Side-chain preferences of a minibinder against archaeal archease

A phenylalanine, set on a helix among acidic side chains, was the most distinctive residue of the site studied on archease, a protein from Archaea. All effects on binding described here were inferred from computed models of the complex and assessments of their interfaces, and none was measured.

The target sequence was: MKSRPGRYEYLPHTADAKFVAHGKDLETMFANAAEAMVAIITDPAKVKPKREFPIEKHGRDLERLLSDFLGELLFLLDTEHFLPGKVRTISVKEEGDGTFSLTATVAGDAVQGYDVSCNVKAVTYNDMYVKKTKAGWECCVVVDL

The starting minibinder, of 63 residues, was: MIRRIIRRIILRILRLIIRILKAIIRFIEKYGGRSEEGHQLRQAAHNRARFFGRLEREVEQQQ

Backbone model:
């Protein structure tokens, strides 16, 4: 990030990134949110799909489910040295008790050799929402850097 | 040479810690159910495993 004198200035404060993701269905929106977060870390288009990891999550609501899904990508990066590139499959279901479940497979590669210039420290609940829109679904996510 | 040996020992310790934390996570997932307490414990273990995983990568990149 670089200030442009007379046009805008970056101020010193806690480093955060905020994005909004959209999709025609929950699955598309979740996949787009994952891409948005990975795009902070690296260029997801450059990540070769050499390996896959399954993800299973359960959450009491969609915000919890999204936070845990994105958090699992960070967990895989940090503990498996796996750089996510693309969500291959994803399914989000509402259970009979009003809770939600997610199953997914994520394709990517060993992180060695990729340009990882920015670290995402945590997915936060600050300003987080998941809402239905006329075009489908929308979420807002803030991550700590 | 001594620096390289120390680095190797540190990496082995970090990898063990991460393995233990992953085992704890699996245990919580199997026996912790869907309670809020179980979720919070799993998240804490996830955060600790991530911390040591990042440290392992940093140490591995040293020369």
């Amino acid at each position: 990030m670089k200030s442009r004198p007379g046009r805008y200035e970056y101020l010193p404060h806690t480093a955060d990134a905020k994005f909004v993701a959209h999709g025609k269905d929950l699955e598309t929106m979740f996949a787009n949110a994952a891409e948005a977060m990975v795009a902070i870390i690296t260029d997801p288009a450059k990540v070769k799909p050499k390996r896959e990891f399954p993800i299973e999550k359960h959450g009491r609501d969609l915000e919890r489910l999204l936070s845990d899904f994105l958090g699992e990508l960070l967990f895989l990066l940090d503990t498996e040295h796996f750089l996510p590139g693309k969500v291959r499959t994803i399914s989000v279901k509402e259970e009979g008790d009003g809770t939600f479940s997610l199953t997914a497979t994520v394709a990517g590669d060993a992180v060695q050799g990729y340009d990882v210039s920015c670290n995402v420290k945590a997915v936060t609940y600050n300003d987080m929402y998941v809402k239905k829109t006329k075009a489908g679904w929308e979420c807002c996510v803030v991550v700590d850097l | 040479m001594i620096r390289r040996i120390i680095r190797r020992i540190i990496l082995r310790i970090l990898r063990l810690i991460i393995r233990i934390l992953k085992a704890i996570i699996r245990f919580i997932e199997k026996y912790g159910g869907r309670s809020e307490e179980g979720h919070q414990l799993r998240q804490a273990a996830h955060n600790r495993a991530r911390f040591f995983g990042r440290l392992e990568r940093e140490v591995e990149q040293q020369q």

The binder met the target with two helices and their connecting loop. Its I25, H46, A49 and R50 lay against the phenylalanine, target F75, while its charged residues formed salt bridges with target R60, R64, D68, D78 and E80. Each candidate was made by editing the incumbent, the best binder so far, and was compared with it.

The first candidate, I18->Q in the first helix, was predicted to bind more weakly. Isoleucine had rested against target T79, whereas glutamine only grazed T79 and D78. Binder K22 gained a contact with target F75, but this apparently did not make up for the lost nonpolar packing.

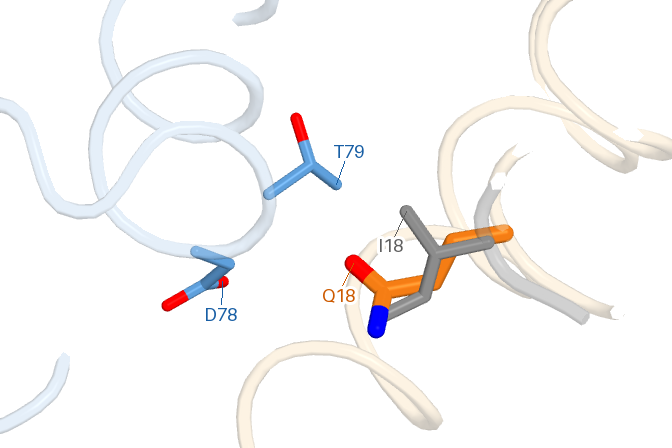
The I18->Q edit beside target D78 and T79, with the old side chain in gray, the new one in orange and target residues in blue. In every panel, a dashed line is a polar contact in that particular model; a bond that most other predictions lack is treated as absent in the text.

In the second helix, A49->Q was predicted to impair binding severely. Alanine had sat against target F75, and with glutamine the binder could not be placed reliably. A longer, polar side chain may not have fitted so close to the ring.

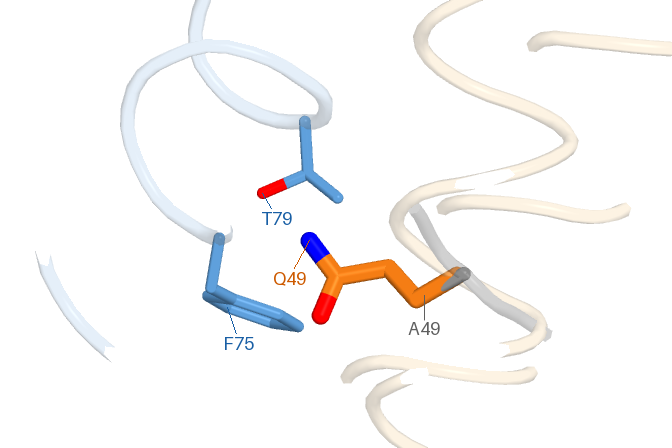
A49->Q laid onto the incumbent's pose, with target F75 and T79.

Combining I18->Y with R50->W gave much weaker predicted binding. Binder I18 had touched target T79, while R50 had lain against target L74, F75 and D78, paired with the charge of D78 and hydrogen-bonded to the backbone of V120 and K121. Tryptophan could hardly reproduce that polar network, but no dependable pose emerged, and neither edit was tested alone.

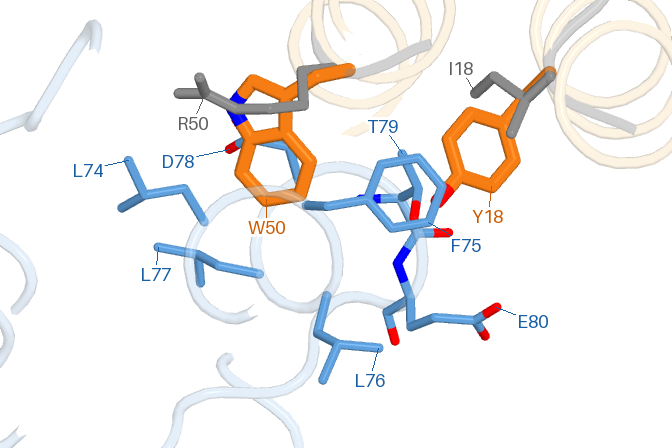
R50->W and I18->Y laid onto the incumbent's pose, with target L74 through E80.

The edits E36->K, R54->A and E56->T, all in the second helix, were together predicted to impair binding greatly. Binder E36 had formed salt bridges with target R60 and R64, R54 had paired with target D78, and E56 had hydrogen-bonded to target H81. The new arrangement was uncertain. Placing a lysine near two arginines and removing a partner of the aspartate were both plausible costs.

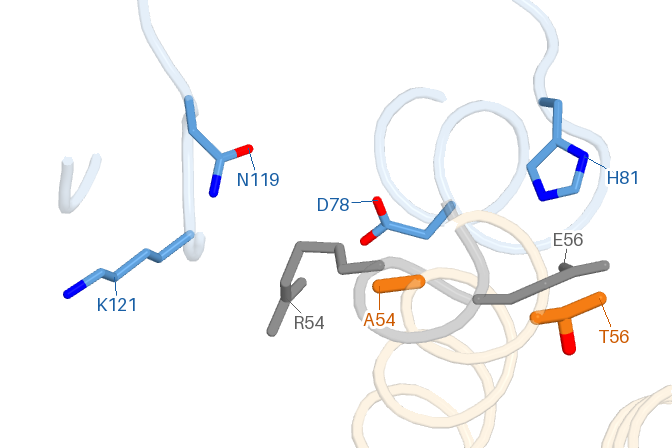
R54->A and E56->T with target D78, H81, N119 and K121.

The candidate carrying H39->Y, early in the second helix, was predicted to bind more tightly and became the incumbent. Histidine had touched and hydrogen-bonded to target R64. Tyrosine kept the packing, extended it to target D68 and hydrogen-bonded to that aspartate instead. Its longer reach and terminal hydroxyl probably suited this pair of opposite charges.

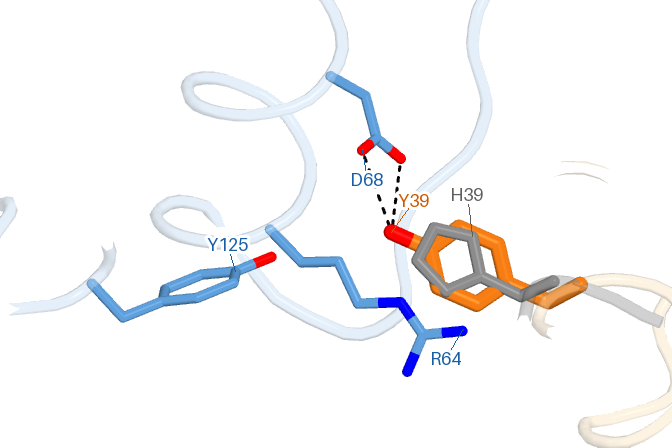
H39->Y with target R64, D68 and Y125.

A charge reversal in the first helix, K22->E, was predicted to weaken binding sharply. Lysine had lain against target T79, hydrogen-bonded to its backbone and formed a salt bridge with target E80. The model gave no trustworthy pose, but glutamate could not donate that hydrogen bond and would presumably repel E80.

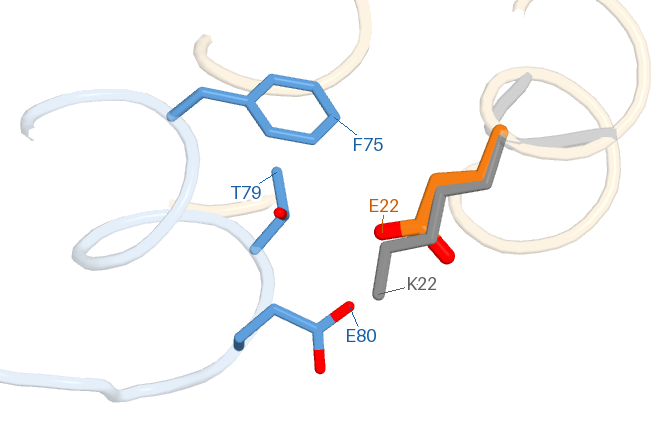
K22->E laid onto the incumbent's pose, near target F75, T79 and E80.

At the same position, K22->M was predicted to bind far more weakly than the incumbent. The binder again had no reliable placement. Methionine offered a long, flexible chain without lysine's charged tip, which suggested that packing alone could not replace the polar links to target T79 and E80.

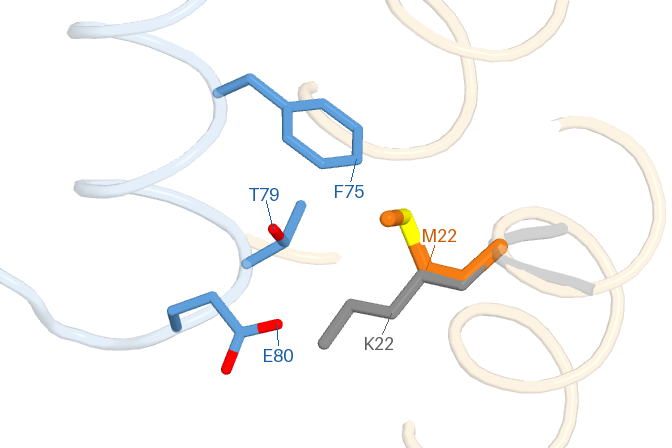
K22->M laid onto the incumbent's pose, near target F75, T79 and E80.

Y39->E was predicted to impair binding heavily. Tyrosine's contacts gave way to a carboxylate close to target D68, and binder E36 lost its salt bridge with target R64. Like-charge repulsion and the loss of the ring probably both unsettled this end of the interface.

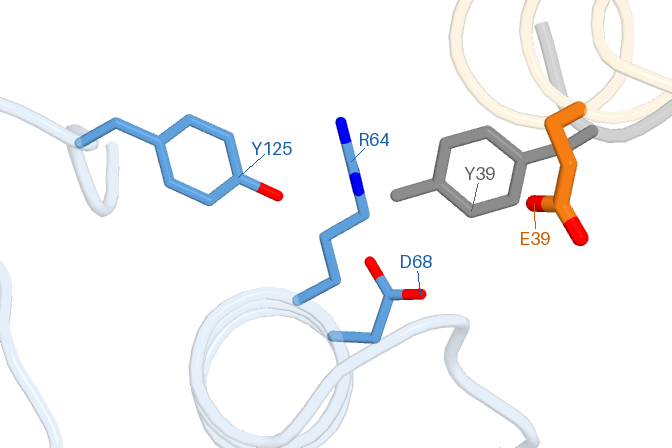
Y39->E with target R64, D68 and Y125.

With K22->Q, the binder was predicted to bind more weakly. Glutamine hydrogen-bonded to target E80 but lost the salt bridge and the contacts with target T79. That surviving polar link may explain why the penalty was smaller than for glutamate or methionine. Lysine stayed in place.

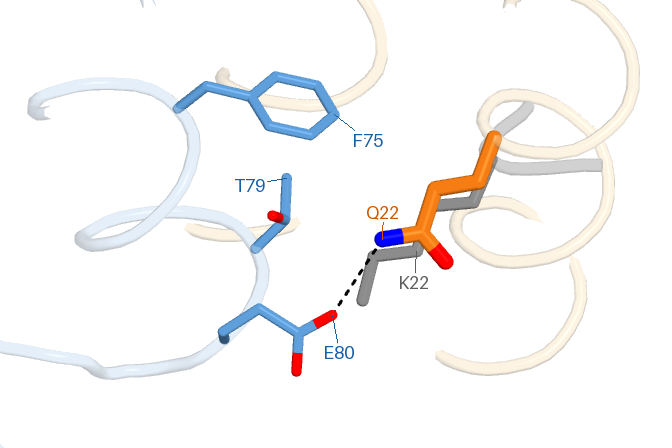
K22->Q with target F75, T79 and E80.

Late in the second helix, E56->Y left predicted binding essentially unchanged and was not kept. A hydrogen bond to target H81 was exchanged for packing against it. Binder K22 moved its packing from target T79 to F75 and lost its backbone hydrogen bond, while binder Q43 gained a hydrogen bond to target D68. These changes seemed to cancel.

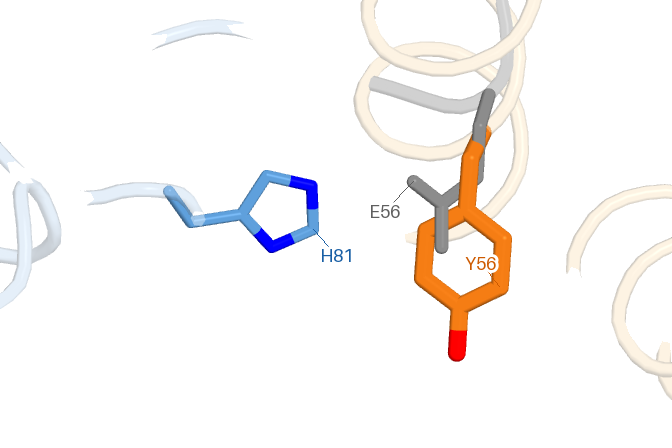
E56->Y beside target H81.

The pair A49->S and R54->H was predicted to impair binding greatly. The original residues had contacted target F75 and D78 respectively, and the candidate could not be positioned with confidence. Histidine, shorter than arginine and mostly neutral, would be a poorer partner for aspartate, although serine's polarity beside the aromatic ring could also have contributed.

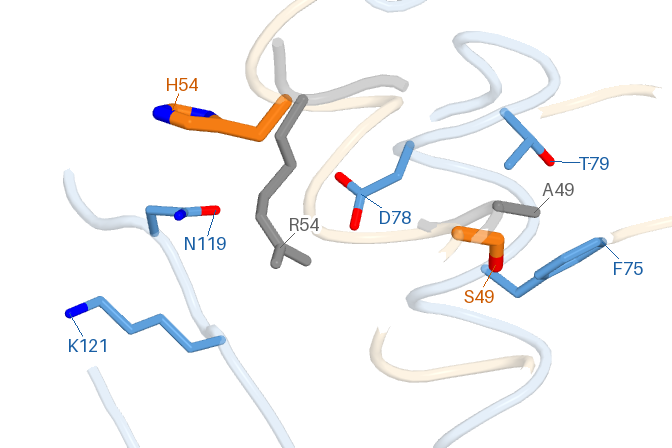
A49->S and R54->H with target F75, D78, T79, N119 and K121.

Together, H46->K and E58->Q in the second helix were predicted to improve binding, and both were carried forward. In the incumbent, H46 had touched target F75 and hydrogen-bonded to target E72. Lysine kept the ring contact and formed a salt bridge with E72, despite approaching target K57. Binder R57 gained a hydrogen bond to target N119, and binder A49 lost its contact with F75. The salt bridge was a plausible cause, but an effect of binder position 58, which had no persistent contact before or after, could not be excluded.

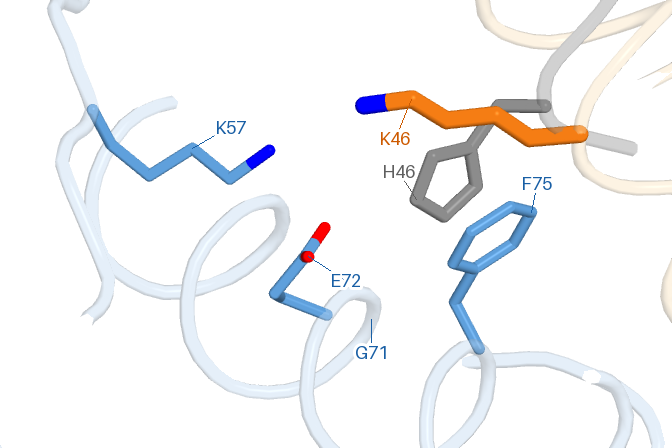
H46->K with target K57, G71, E72 and F75.

A candidate with Y39->D and K46->W was predicted to bind much more weakly. Tyrosine had lain against target R64 and D68 and, in this incumbent, hydrogen-bonded to target D68 and Y125; aspartate held no lasting contact. Tryptophan touched target G71 and F75 but gave up the bridge to E72. Binder E36 lost its link to target R64, and binder R57 its links to target D78 and N119. Binder K22 reached F75 and binder R26 paired with E72, near target K57, apparently without compensating. The earlier glutamate result cast suspicion on the acid at position 39, without clearing the tryptophan.

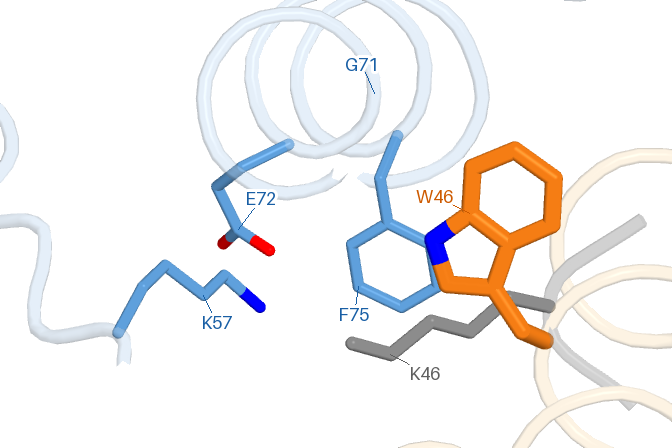
K46->W with target K57, G71, E72 and F75.

The combination of Y31->N in the first helix with A45->L and K46->M in the second was predicted to improve binding, and it became the incumbent. Binder positions 31 and 45 had no consistent target contact in either form. Methionine stayed against target F75, shedding both the bridge to target E72 and the like charge near target K57. Binder R26 now paired with E72, although close to K57, and binder E29 paired with K57. Binder Y39 lost its contacts with target D68, and binder R57 its bond to target N119. The first helix may have served the charged pair better than lysine had, but no single edit could be credited.

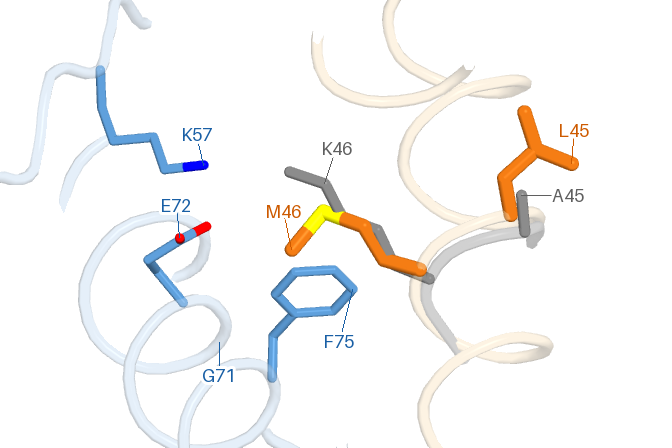
K46->M and A45->L with target K57, G71, E72 and F75.

Near the binder's C terminus, E60->L made no appreciable difference to predicted binding and was set aside. Glutamate had only brushed target H81, and leucine found no stable partner, consistent with a position at the margin of the interface.

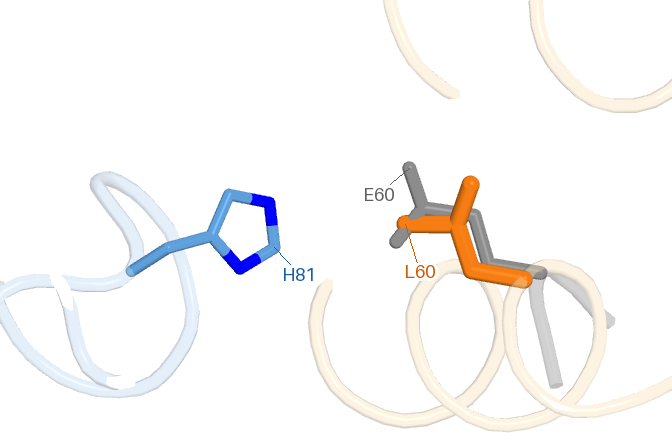
E60->L near target H81.

Predicted binding stayed about level with A23->R and R57->L, so the incumbent stood. Binder position 23, in the first helix, made no regular contact either way. At binder position 57, a salt bridge with target D78 was replaced by packing against target H81, while binder I18 lost touch with target T79. Binder R50 and R54 still paired with D78, which may have made a third arginine dispensable.

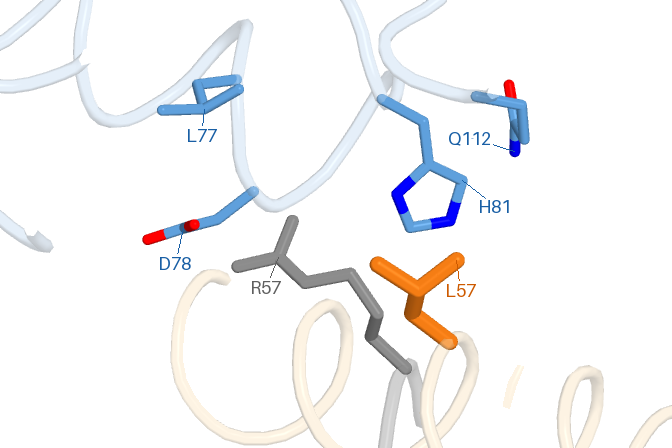
R57->L with target L77, D78, H81 and Q112.

Q61->E, at the end of the second helix, was predicted to leave binding much as it was, and it was not adopted. Neither side chain engaged the target consistently, so the added charge probably had little to act on.

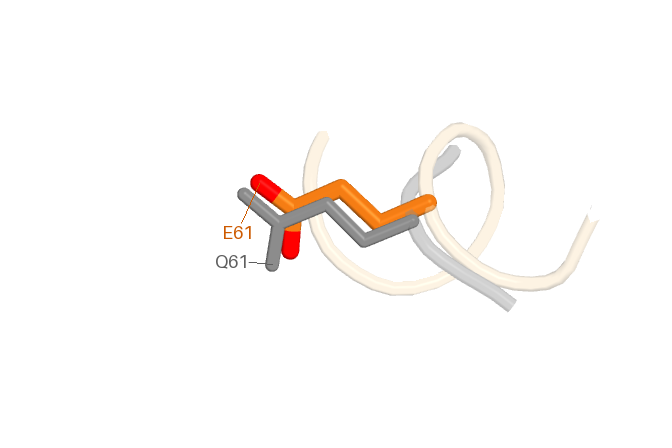
Q61->E, with no target residue close enough to be drawn.

The best design overall therefore carried Y31->N, H39->Y, A45->L, H46->M and E58->Q. Its interface was modelled with confidence, and it was predicted to bind far more tightly than the starting design.

Its sequence was: MIRRIIRRIILRILRLIIRILKAIIRFIEKNGGRSEEGYQLRQALMNRARFFGRLERQVEQQQ

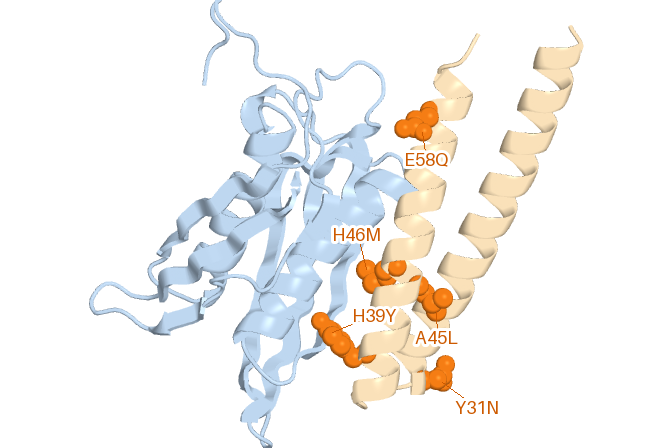
The whole final complex, with the target in pale blue, the binder in pale orange and side chains that differ from the start as orange spheres.

The predictions favored a binder that covered target F75 with nonpolar surface and answered the charges around it. In the best design, binder I25, M46 and R50 covered the ring, R50 and R54 paired with target D78, and E36 paired with target R60 and R64, although none of these was tested in isolation. Single edits gave firmer support for lysine at binder position 22, facing target T79 and E80, and for tyrosine at 39, beside target R64. They also favored isoleucine at 18 and the small alanine at 49 over glutamine. Binder positions 56, 57, 60 and 61 tolerated the replacements tried. The predictions argued against an acid at binder position 22 or 39, loss of the positive charge at 22, a long polar side chain at 49 and, less certainly, removal of the charged residues at 36, 50 and 54.